Substitutions in a nanobody against a Methanobacterium transglutaminase-like protein

The target is a transglutaminase-like domain-containing protein from Methanobacterium: MLNLEDEEFKIIFETLSKIPYEPHWWIRVPVEMVLEGGSSDCSDRAYALSDYCEKNNIPYSFILTLFNNPLSLHMALVVDGLVYDPMLPVYAMTINEYKKFLGGFYSRVFGSWIQKIIP

The starting nanobody, numbered sequentially like the target, is: EVQLVESGGGLVQPGGSLRLSCAASGGTSTNNFRGWFRQAPGKEREFVAAININLDVPAYADSVKGRFTISADNSKNTAYLQMNSLKPEDTAVYYCAKLSLGGPIDWGQGTLVTVSS

All structures and binding outcomes here are computed predictions, not measurements.

The first step is A50→V + P58→Y in CDR2, and its predicted effect on affinity is detrimental. Binder A50 rests against target F101, which P58 only grazes, and the variant has no reliable pose. Crowding or a changed backbone could be responsible.

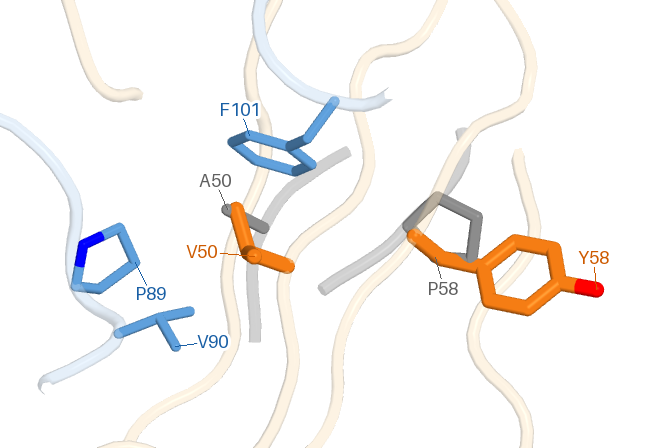
A50→V + P58→Y near target P89, V90 and F101, with old side chains gray, new ones orange and target residues blue. Here and below, any dashes link polar atoms that lie close in one sampled model; only those that persist from model to model count as bonds in the text.

As a variant of the baseline, still the starting design, F33→R + V57→I + G102→E is a weaker predicted binder. It cannot be placed with confidence. Binder F33 lies against target L88, F101 and L102, a greasy patch probably ill suited to arginine, though the other substitutions may contribute.

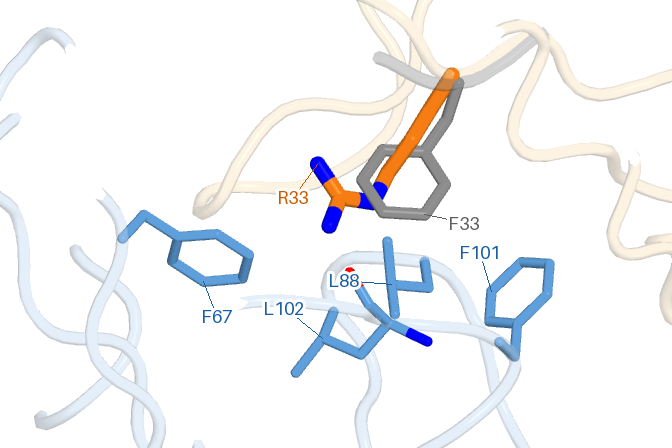
F33→R laid onto the earlier pose, beside target F67, L88, F101 and L102.

Introduced into CDR3, I105→Y is predicted to be roughly neutral for binding, and is not kept. Isoleucine has no steady partner, whereas tyrosine reaches target P89. Binder F47 gains target V90, but binder L101 loses target H74, so the changes may cancel.

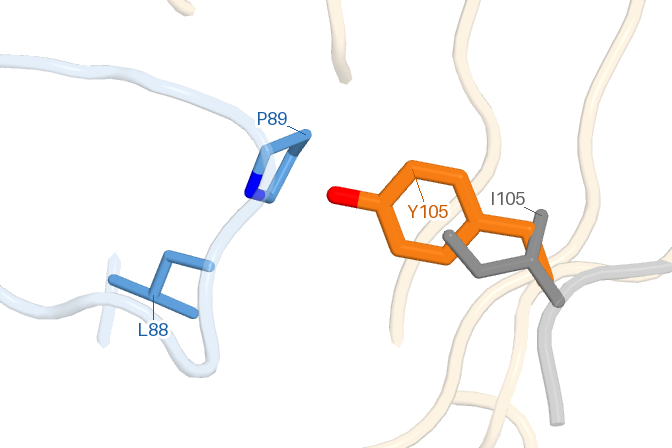
I105→Y near target L88 and P89, with the old binder laid onto the new pose.

One would expect the G102→S variant to bind more tightly than the baseline, which it replaces. The CDR3 glycine merely brushes target Y21 and M87, while serine settles against Y21. A small side chain plausibly fills space beside that ring.

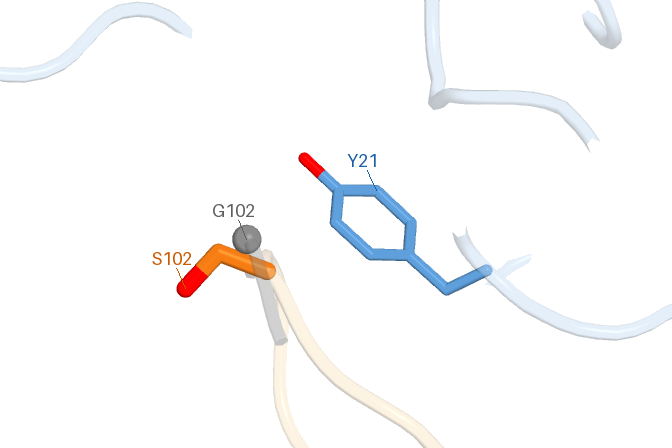
G102→S beside target Y21.

What S100→Y + L101→T + S102→G produces is much weaker predicted binding. No dependable pose emerges. Besides removing the new serine, this step puts a shorter, polar residue where binder L101 nestles among target F67, H74, L88 and L102, probably sacrificing hydrophobic contact.

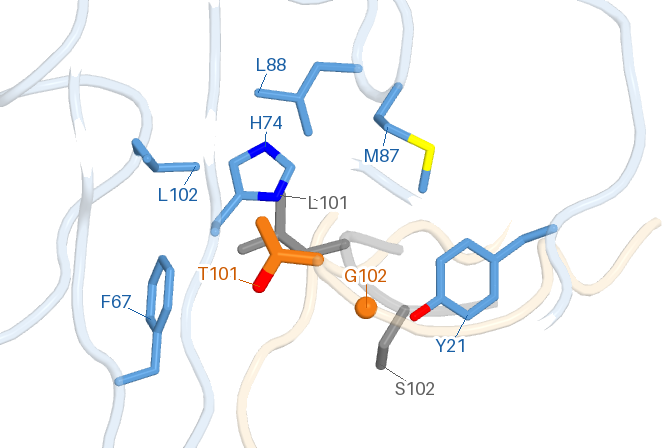
L101→T + S102→G among target Y21, F67, H74, M87, L88 and L102.

For N52→I + S100→W + L101→F, binding is expected to fall sharply. The variant's placement is uncertain. Isoleucine cannot reproduce the side-chain hydrogen bonds from binder N52 to the backbone of target F101 and L102, and two new rings may overcrowd CDR3.

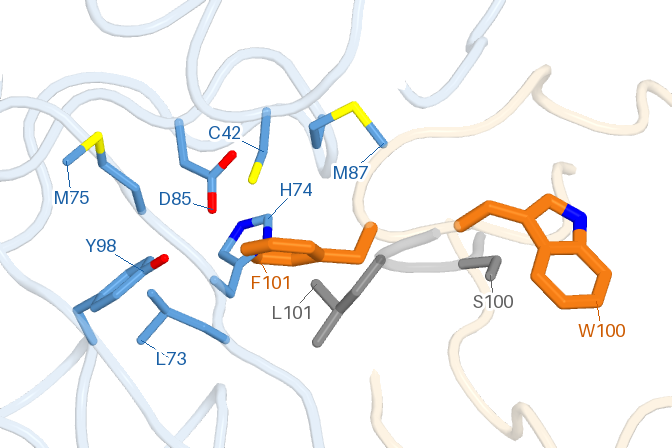
S100→W + L101→F laid onto the earlier pose, near target L73, H74, D85 and M87.

The expected effect of S102→F + P104→N on affinity is essentially none, so the baseline stays. Phenylalanine trades target Y21 for F67, S72, L73 and H74. Asparagine meets target P20 and Y21 and hydrogen-bonds to the backbone of Y21, a residue proline only skims. Losses may offset this, as binder F33 and L99 both leave target L88.

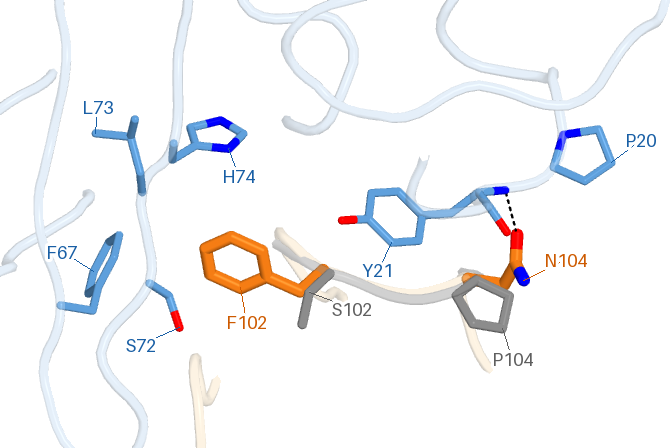
S102→F + P104→N with target P20, Y21, F67, S72, L73 and H74.

As a variant of the baseline, I51→R is a weaker binder in the prediction. Either CDR2 residue hardly reaches target F101, so the cost may be indirect: binder N52 loses its packing against target F101, and binder L99 its contact with target L88.

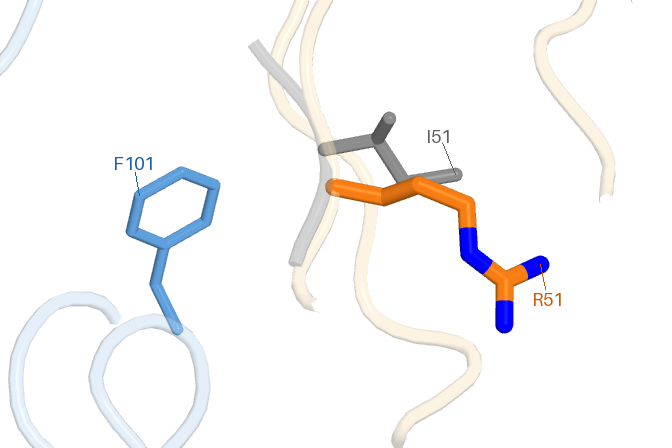
I51→R near target F101.

Introduced together, A59→V + S102→F + P104→N are a predicted improvement for binding, and all three enter the baseline. The CDR3 pair makes much the same contacts as before, with binder F102 also touching target Y21. Since that pair alone is neutral, the CDR2 valine appears to tip the balance in this setting. It keeps alanine's contact with target F101 and exchanges M93 for V90, presumably fitting this hydrophobic surface better.

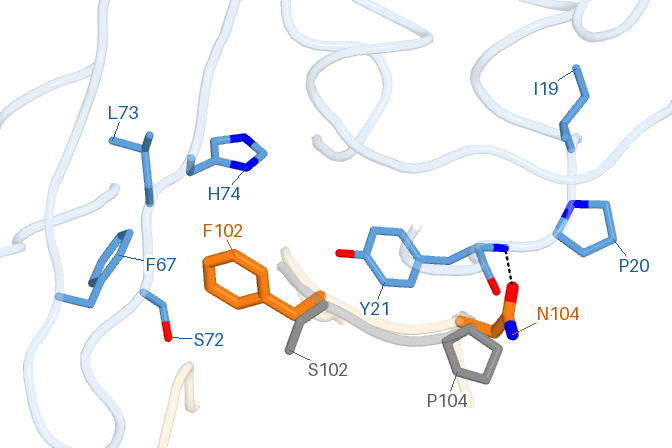
S102→F + P104→N against target I19 to Y21, F67 and S72 to H74.

One would expect the L55→Y + V57→L variant to bind far more weakly than the baseline. It finds no convincing pose. Binder L55 skirts target K100 to G103, and V57 leans on target F101, so this edge of CDR2 may lack room for larger side chains.

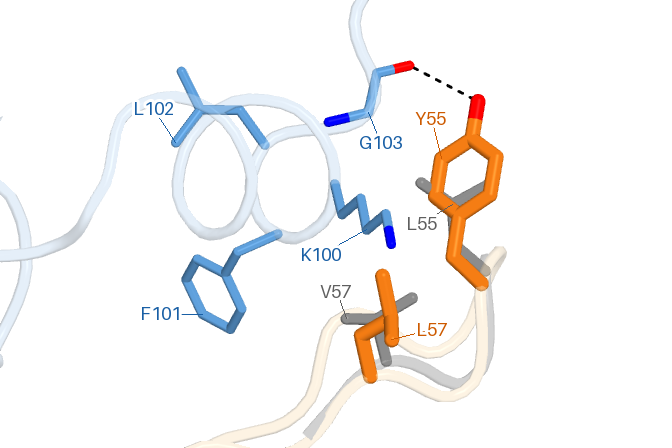
L55→Y + V57→L beside target K100, F101, L102 and G103.

What I105→Y produces on the present baseline is tighter predicted binding, and it is carried forward. Where isoleucine has no stable contact, tyrosine now hydrogen-bonds to the backbone of target M87. Binder E44 regains its salt bridge with target K18, although binder F102 leaves target Y21. The same substitution is neutral earlier, so its value seems to depend on the surrounding residues.

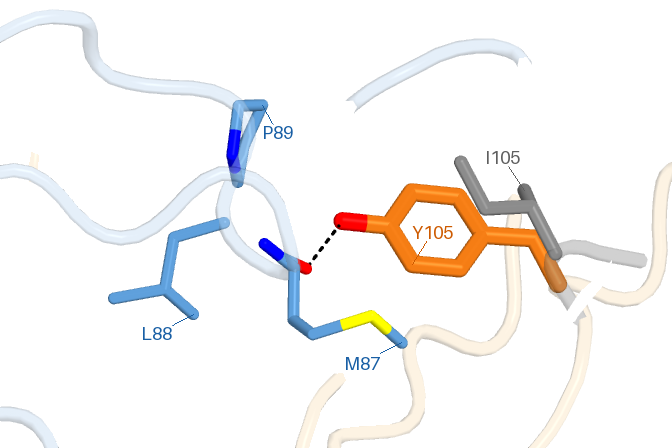
I105→Y with target M87, L88 and P89.

For L101→Y, the model expects binding to fall steeply. Leucine's close fit with target F67, H74, L88 and L102 gives way to glancing contacts with Y21, H74 and M87. The pocket apparently cannot take a larger ring with a polar tip.

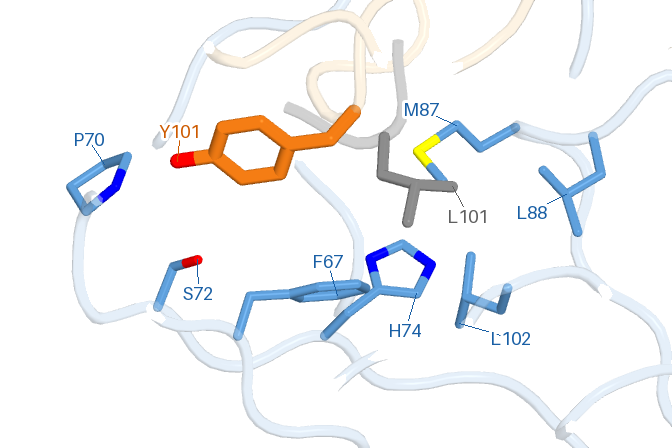
L101→Y among target F67, H74, M87, L88 and L102.

T30→G, in CDR1, has no appreciable predicted effect on affinity and is not kept. Threonine has no consistent partner in this baseline and glycine scarcely reaches target N69, so little seems at stake.

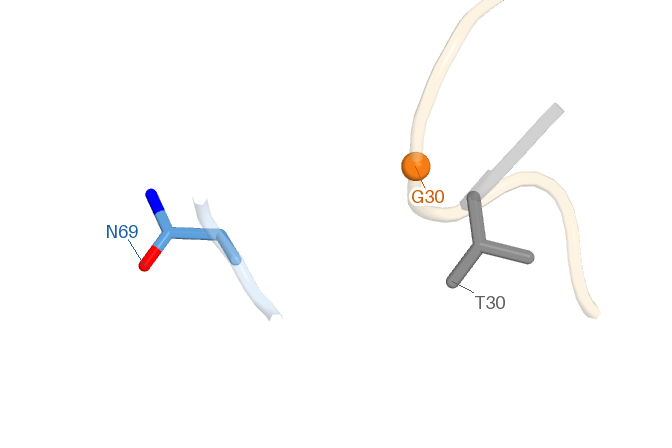
T30→G near target N69.

As a variant of the baseline, V57→P + G103→K + Y105→P is a far weaker predicted binder. No pose is trustworthy. The prolines replace a valine lying against target K100 and F101 and the tyrosine bonded to target M87, and may distort the backbone. Lysine adds bulk and charge near target Y21 and M87, but the effects cannot be separated.

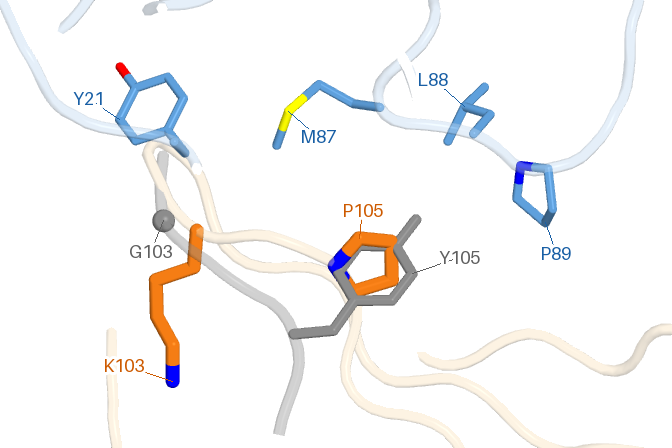
G103→K + Y105→P near target Y21, M87, L88 and P89.

Introduced into this binder, L101→A is a large setback for predicted binding. The complex no longer has a well-defined pose, presumably because a methyl group cannot span target F67, H74, L88 and L102. Together with the tyrosine result, this suggests a pocket matched to leucine's size and shape.

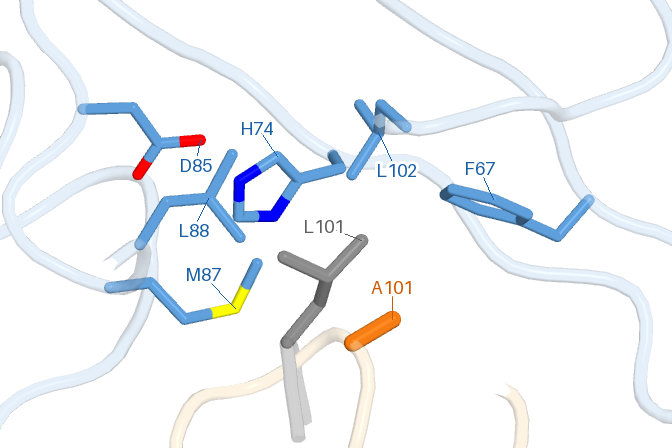
L101→A with target F67, H74, D85, M87, L88 and L102.

One would expect the L99→Y + Y105→L variant to bind much more weakly than the baseline. Binder Y99 keeps leucine's contact with target P89 and adds L88, but L105 holds nothing steadily. The hydrogen bond to target M87 and the salt bridge to target K18 both disappear, which probably outweighs the added packing.

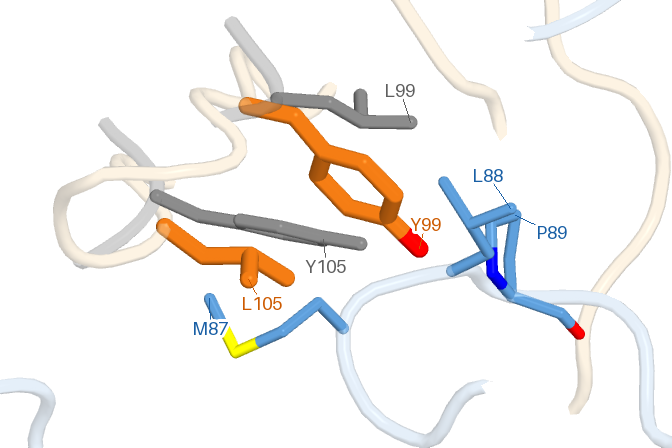
L99→Y + Y105→L beside target M87, L88 and P89.

What I53→M + G103→S produces is tighter modelled binding, and both join the baseline. Neither residue at binder position 53 engages the target steadily, and serine, like glycine, only brushes target Y21 and M87. Binder T30 gains target N69, but the contacts do not clearly explain the improvement.

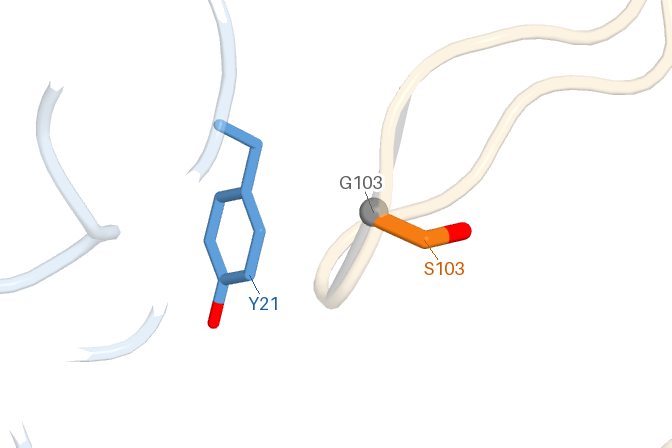
G103→S near target Y21.

For L55→P + V59→G, binding is expected to fall. Binder position 55 stays peripheral, while glycine gives up valine's packing against target V90 and F101. Binder F47 also loses target V90, and binder L99 shifts from target P89 to L88. This fits a useful role for valine, though the proline may share the blame.

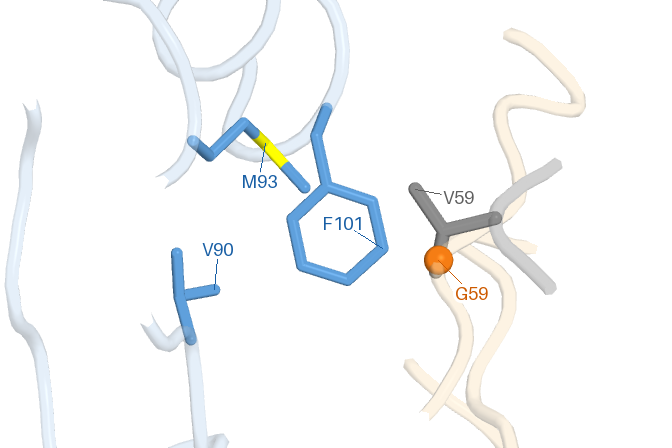
V59→G with target V90, M93 and F101.

The best design overall carries I53→M + A59→V + G102→F + G103→S + P104→N + I105→Y and is predicted to bind far better than the start: EVQLVESGGGLVQPGGSLRLSCAASGGTSTNNFRGWFRQAPGKEREFVAAINMNLDVPVYADSVKGRFTISADNSKNTAYLQMNSLKPEDTAVYYCAKLSLFSNYDWGQGTLVTVSS

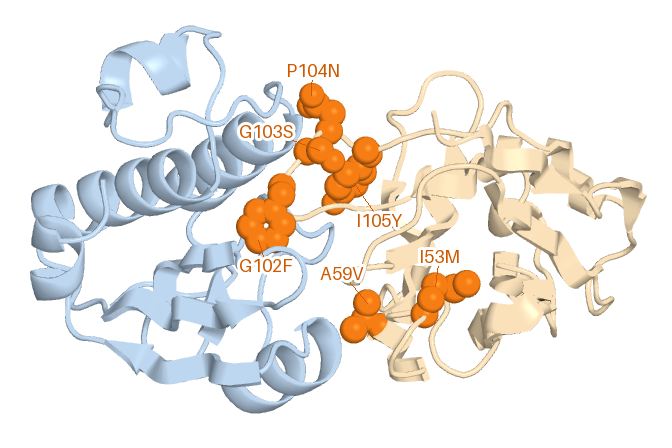
The final complex, with the target pale blue, the binder pale orange and side chains that differ from the start as orange spheres.

The predictions favor a binder that covers the target's hydrophobic surface with closely sized side chains. The clearest preference is leucine at binder position 101, in the pocket formed by target F67, H74, L88 and L102. Beside it, binder F102 covers target F67 and S72 to H74, though its individual benefit is untested. Binder F33, V57 and V59 gather around target F101, with valine preferred at 59, while binder F37, F47 and L99 surround target P89.

Around that core, the predictions favor polar groups that reach the target's backbone: binder N52 to target F101, N104 to Y21 and Y105 to M87, along with the salt bridge from binder E44 to target K18. Binder T30 also bonds to the backbone of target N68 and N69 in the final model, although it appears dispensable earlier. The predictions disfavor shrinking binder L101 or making it aromatic, and placing arginine at 51. Less certainly, because these substitutions come in combinations, they argue against charge at binder position 33, extra bulk at 50, 55 or 57, new prolines in the contacting loops, and giving up V59 or Y105.